# Side-chain changes in a minibinder against a PemK/MazF toxin

The target was a PemK/MazF family toxin from a type II toxin-antitoxin system of Actinomycetota, possibly a single domain of the protein.

Target sequence: MVARGDIVWADLGAPAGRRPVCVLTRDAAISVLTAVTCAPITRTVRGIRSEVAVGTEEGLPEPCVINCDNLVTVPLGLLDAEPVGRVGAVGRARLDQVLRYALDIVW

Starting binder, 67 residues: PKAFSEKFFDWVMENKSLKKSKGLQKAMMEFNDAKEEGKTNEELDELLQEFIKEFGLEKVLEEFLNS

This is the structural model for those sequences.
């Protein structure tokens, strides 16, 4: 079972195809849902505030970004069963901050 | 219809050890970026040829052809 912060290959269909995604759905919900919210990972770095840098420390083969402007809901059956890696504690804090920015969430 | 290259990467994802390979992961990311950009099946198959040379995947391709 996947967990929040896991990096897994996902089949996103056309046009995006297969790519790594970062699981965003909270762990408490994953066990009872049939699909989860993910952010796609891409090599295309735009250098904007809605991107989170990831790389070999997170299990990816090269420097990439999590694109938090392009969140997708992925059925669990379209996620590969074995994560290739995960975002560590520092990256998770950064991810949380970037998600608030990308979704315009204010307190 | 699927390109030859698309069938190749579908097959890679069915193999537990191959899908963890750093070279194949790089190739899959580049391939799917090209697909998202709208490359034709011919362009995608040419890109696979380049990946085979660049990442040393000749034995992996041979295994696919024999599967």

The site on the target combined a nonpolar patch (Trp9, Pro20, Pro61, Cys64) with basic residues (Arg18, Arg19, Arg43) and acidic ones (Glu62, Asp80, Glu82). The starting binder met it with helix 1, helix 2 and the loop between them. All structures and binding effects here were computed, not measured, and may be mistaken.

## Asp10Asn

With Asp10Asn, the binder was predicted to hold the target less avidly. Asp10, in helix 1, had formed a salt bridge with target Arg18. The neutral amide offered only a hydrogen bond, probably a poorer substitute.

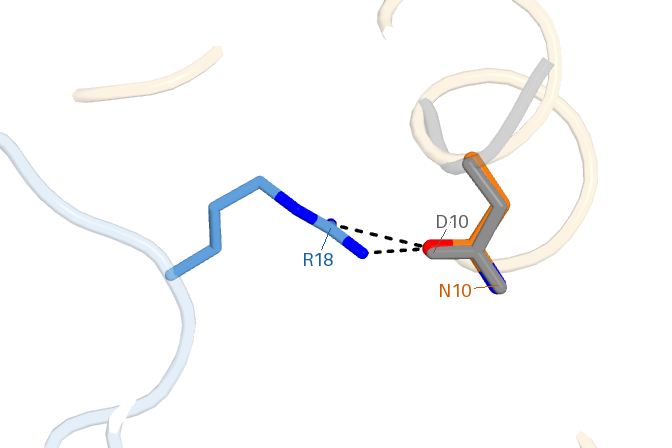
Asp10Asn beside target Arg18, with the old side chain gray, the new one orange and the target's residues blue. In every panel, a dashed line is a polar contact in that particular model; a bond that most other predictions lack is treated as absent in the text.

## Lys26Ile

Lys26Ile decreased modelled affinity sharply relative to the working design. Both side chains lay against target Pro61 and Glu62 from helix 2, so the contacts did not explain the loss.

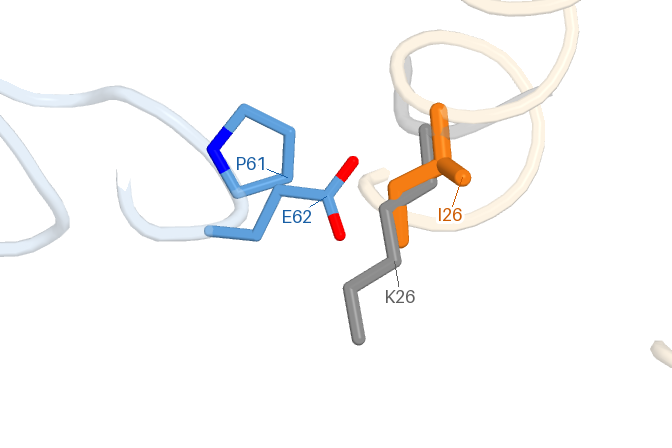
Lys26Ile with target Pro61 and Glu62.

## Met29Glu

The Met29Glu mutant ranked far below the working design in predicted binding. From helix 2, methionine had nestled among target Trp9, Pro20, Arg43, Pro61 and Cys64, whereas the mutant could not be placed reliably. Burying a charge in this largely nonpolar pocket was probably costly.

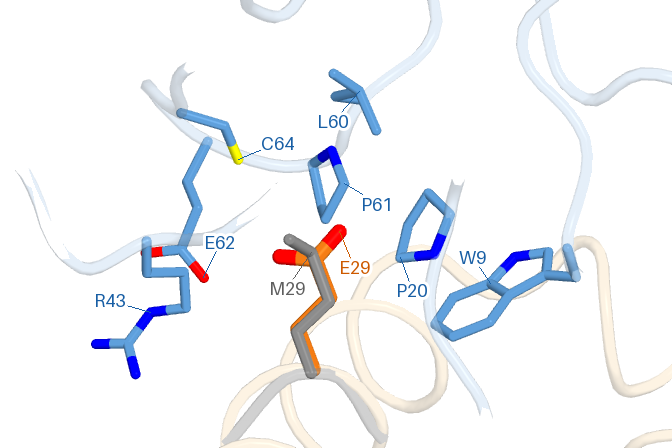
Met29Glu laid onto the earlier pose, among target residues including Trp9, Pro20 and Pro61.

## Asp10Tyr

Asp10Tyr brought essentially no change in computed affinity and was not kept. The ring rested against target Arg18, perhaps compensating for the lost salt bridge. The binder's loop also traded salt bridges to target Asp80 and Glu82 for other contacts with Glu82 and Trp9.

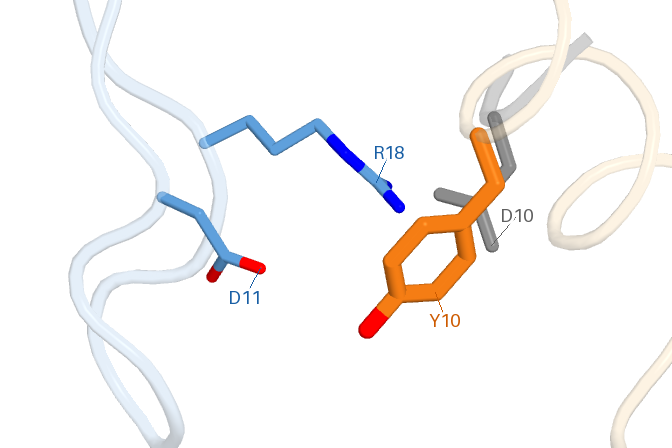
Asp10Tyr with target Asp11 and Arg18.

## Asn32Asp

With Asn32Asp, the binder was expected to bind less avidly. Asn32, in helix 2, had touched target Gly17 and Arg18 and hydrogen-bonded to the Arg18 backbone. Aspartate kept a backbone hydrogen bond to target Arg19 and leaned against that residue instead, while binder Glu36 left target Pro15 and Ala16. Reduced coverage of this stretch may explain the decline.

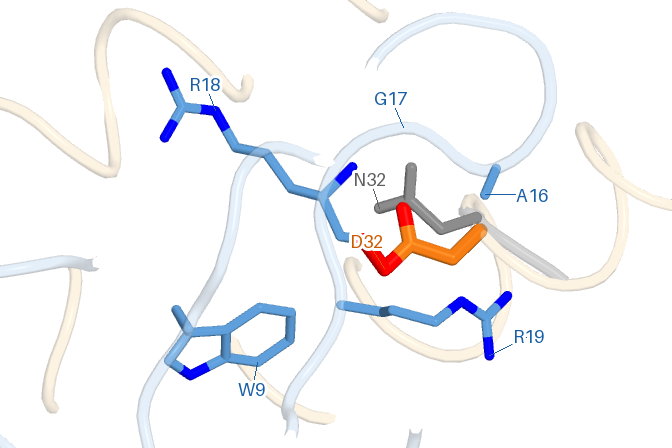
Asn32Asp with target Trp9 and Ala16 through Arg19.

## Asn32Tyr

Asn32Tyr increased predicted affinity, and this mutant became the working design. Tyrosine stayed against target Gly17 and Arg18, although the asparagine's hydrogen bonds were absent from this model. A broad ring may suit the exposed backbone around a glycine.

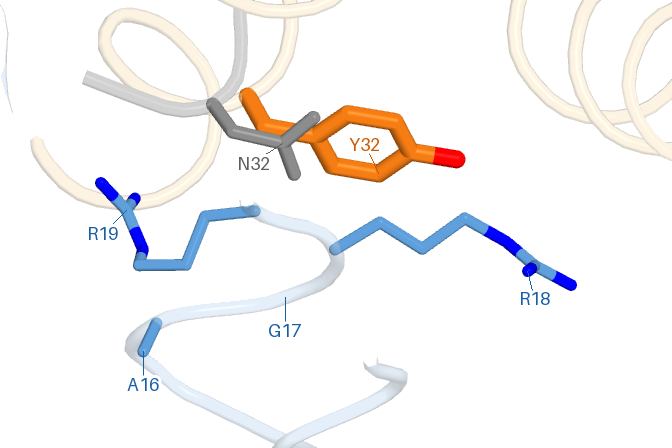
Asn32Tyr with target Ala16 through Arg19.

## Met29Glu revisited

With Met29Glu, the Tyr32 binder fell far below the working design in predicted binding. Glutamate still reached target Trp9 and Pro61 but lost Pro20, Arg43 and Cys64, and it sat near the target's negative Glu62. Poorer filling and charge repulsion probably both contributed.

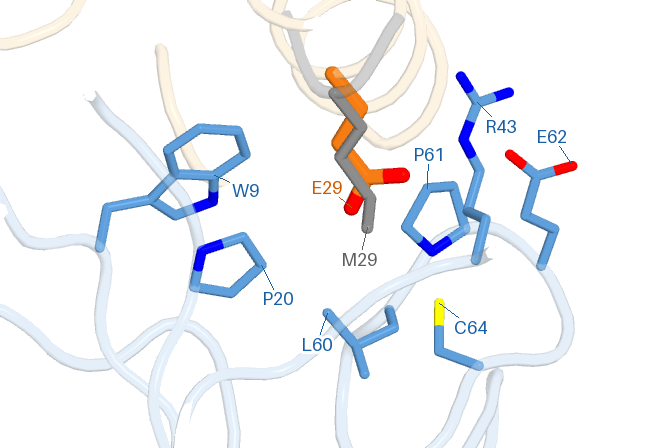
Met29Glu among target residues including Trp9, Pro61 and Glu62.

## Met29Trp and Glu36Asp

Together, Met29Trp and Glu36Asp gave a gain in computed affinity, and both were carried forward. Tryptophan kept all of methionine's partners and added target Ile41, Thr42 and Leu60. Farther along helix 2, the shorter Asp36 preserved a salt bridge to target Arg19 but no longer touched Pro15 or Ala16. Fuller packing of the pocket was a plausible cause, although neither change was tested alone.

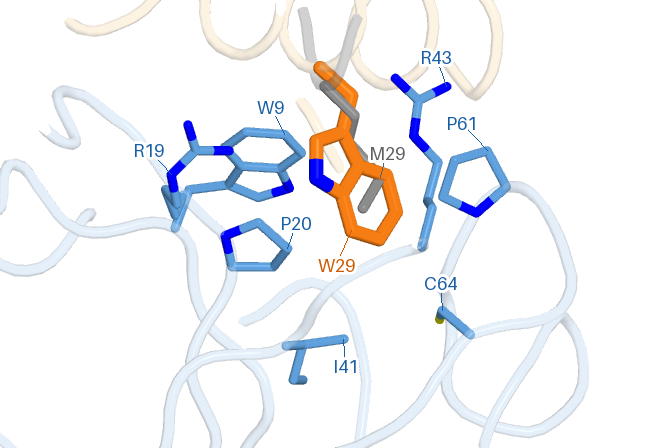
Met29Trp among target residues including Trp9, Ile41, Arg43 and Pro61.

## Asp10Gly and Leu18Trp

With Asp10Gly and Leu18Trp, the binder was predicted to bind far less avidly. Glycine, which tends to destabilize helices, gave up the salt bridge to target Arg18. In the binder's loop, Leu18 had rested on target Trp9, but tryptophan found no lasting partner. Either change could have been responsible.

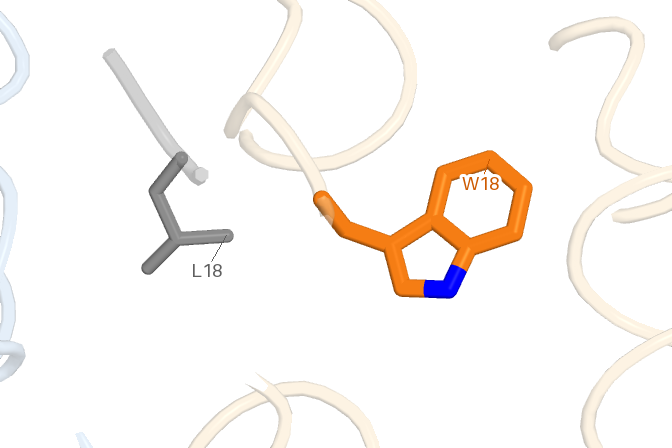
Leu18Trp, with the old binder laid onto the new pose and no target residue near enough to draw.

## Glu30Gln

Glu30Gln decreased expected affinity greatly. In the working design, Glu30 of helix 2 formed a salt bridge with target Arg43; with glutamine, no dependable binding arrangement emerged. Since the two side chains are similar in size, the missing charge was the likely cause.

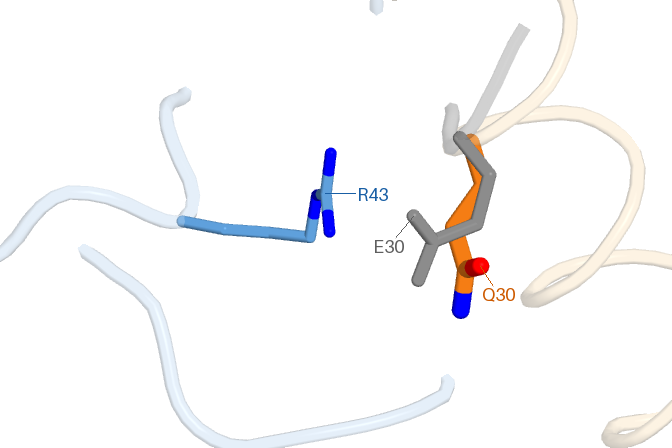
Glu30Gln with target Arg43.

## Asp36Trp

Asp36Trp placed the binder far below the working design in modelled binding. The ring contacted target Leu12, Ala16 and Arg19, but the Arg19 salt bridge vanished. The binder also shifted, and its Ser17 and Leu18 lost their partners. The new packing apparently could not repay these losses.

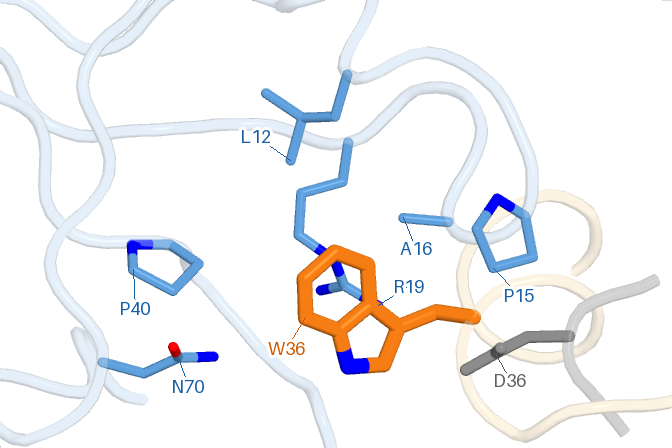
Asp36Trp among target residues including Leu12, Ala16 and Arg19.

## Ser17Arg

Ser17Arg produced a large loss in predicted affinity. The binder's loop serine had hydrogen-bonded to target Glu82. Arginine, despite its complementary charge, made no persistent target contact, and binder Leu18 came away from target Trp9. The longer side chain may have disturbed the loop's fit.

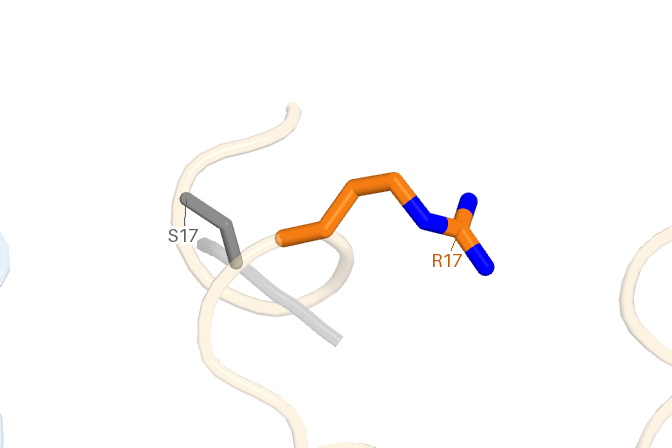
Ser17Arg, with the old binder superimposed on the new pose and no target residue within drawing range.

## Asp10Pro and Asp33Asn

With Asp10Pro and Asp33Asn, the binder was expected to hold the target far less avidly. Proline touched target Arg18 without pairing with its charge and may have strained helix 1. In helix 2, Asp33 had bridged target Arg19 and Arg43, whereas asparagine only hydrogen-bonded to Arg19. The two effects could not be separated.

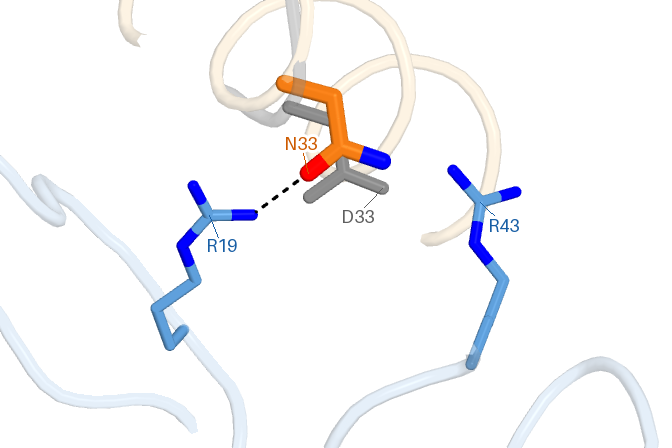
Asp33Asn with target Arg19 and Arg43.

## Glu30Ala

Glu30Ala decreased computed affinity steeply. Alanine scarcely reached target Arg43, and binder Tyr32 lost contacts with target Gly17 and Arg19. Taken with Glu30Gln, this suggested that the position needed its negative charge.

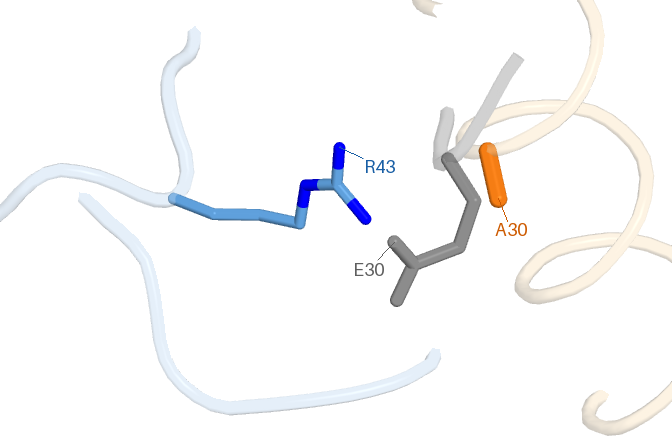
Glu30Ala with target Arg43.

## Met13Trp

The Met13Trp mutant ranked above the working design in predicted binding and replaced it. From helix 1, tryptophan retained methionine's contacts with target Arg18 and Asp80 and added Trp9 and Ala10. Binder Phe9 also gained a backbone hydrogen bond to target Arg18. The large, flat indole probably covered these target strands more completely.

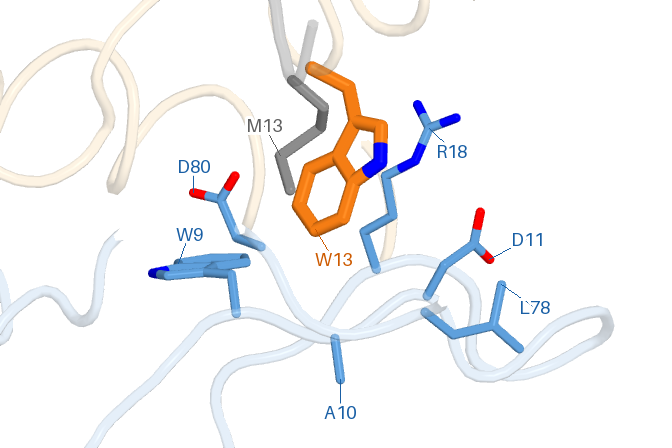
Met13Trp among target residues including Trp9, Ala10, Arg18 and Asp80.

## Lys26Arg

Lys26Arg gave no appreciable change in modelled affinity and was not adopted. Arginine stayed against target Pro61 and added a hydrogen bond to its backbone. Compared with Lys26Ile, this suggested that a long, flexible, positive side chain suited the position.

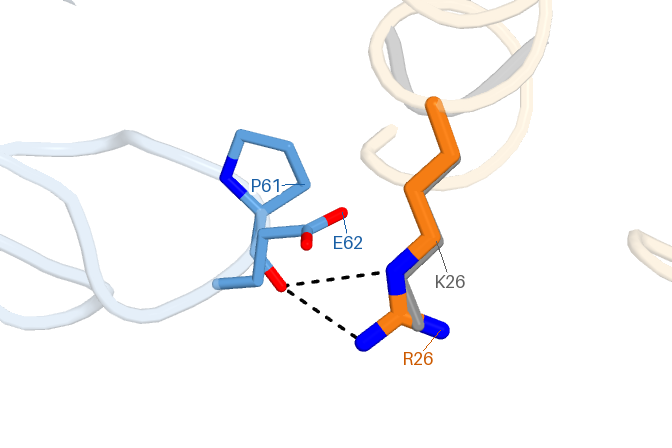
Lys26Arg with target Pro61 and Glu62.

## Lys22Arg

With Lys22Arg, the binder was predicted to bind much as before, so lysine stayed. Lys22, in helix 2, had touched target Pro61. Arginine also reached target Thr56, Gly59 and Leu60, hydrogen-bonding to the Thr56 and Leu60 backbones. The contacts did not reveal why these additions brought no benefit.

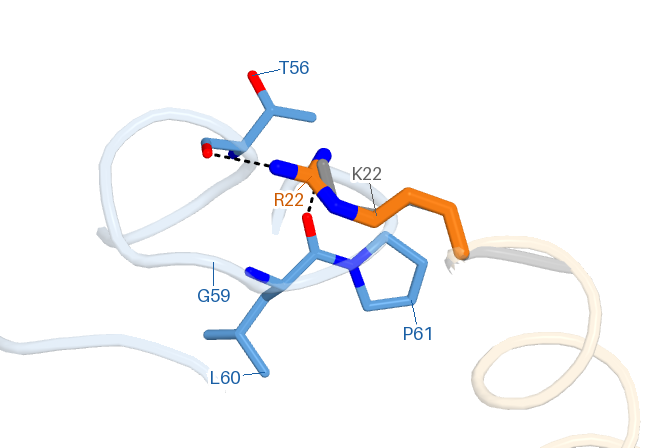
Lys22Arg with target Thr56, Gly59, Leu60 and Pro61.

## The resulting design

The best design carried Met13Trp, Met29Trp, Asn32Tyr and Glu36Asp, and its predicted binding was far better than that of the start.

Final sequence: PKAFSEKFFDWVWENKSLKKSKGLQKAMWEFYDAKDEGKTNEELDELLQEFIKEFGLEKVLEEFLNS

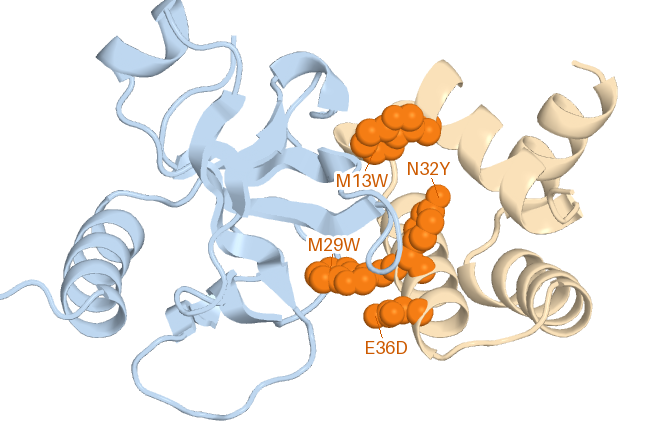
The final complex, with the target pale blue, the binder pale orange and side chains that differ from the start as orange spheres.

## What this target wants from a binder

The predictions favored aromatic side chains at three binder positions: Trp13 over target Trp9 and Arg18, Tyr32 against target Gly17 and Arg18, and Trp29 in the nonpolar pocket, though the last was tested only with Glu36Asp. They also favored acids facing target Arg19 and Arg43, most clearly binder Glu30, with less direct support for Asp33 and Asp36. Binder position 10 accepted aspartate or tyrosine, positions 22 and 26 accepted lysine or arginine, and the loop fared best with Ser17 and Leu18.

The predictions argued against an acid at binder position 29 or 32, asparagine at 10, isoleucine at 26, removal of helix 2's arginine-facing charges, and extra bulk at 17, 18 or 36. Added contacts alone did not guarantee a predicted gain.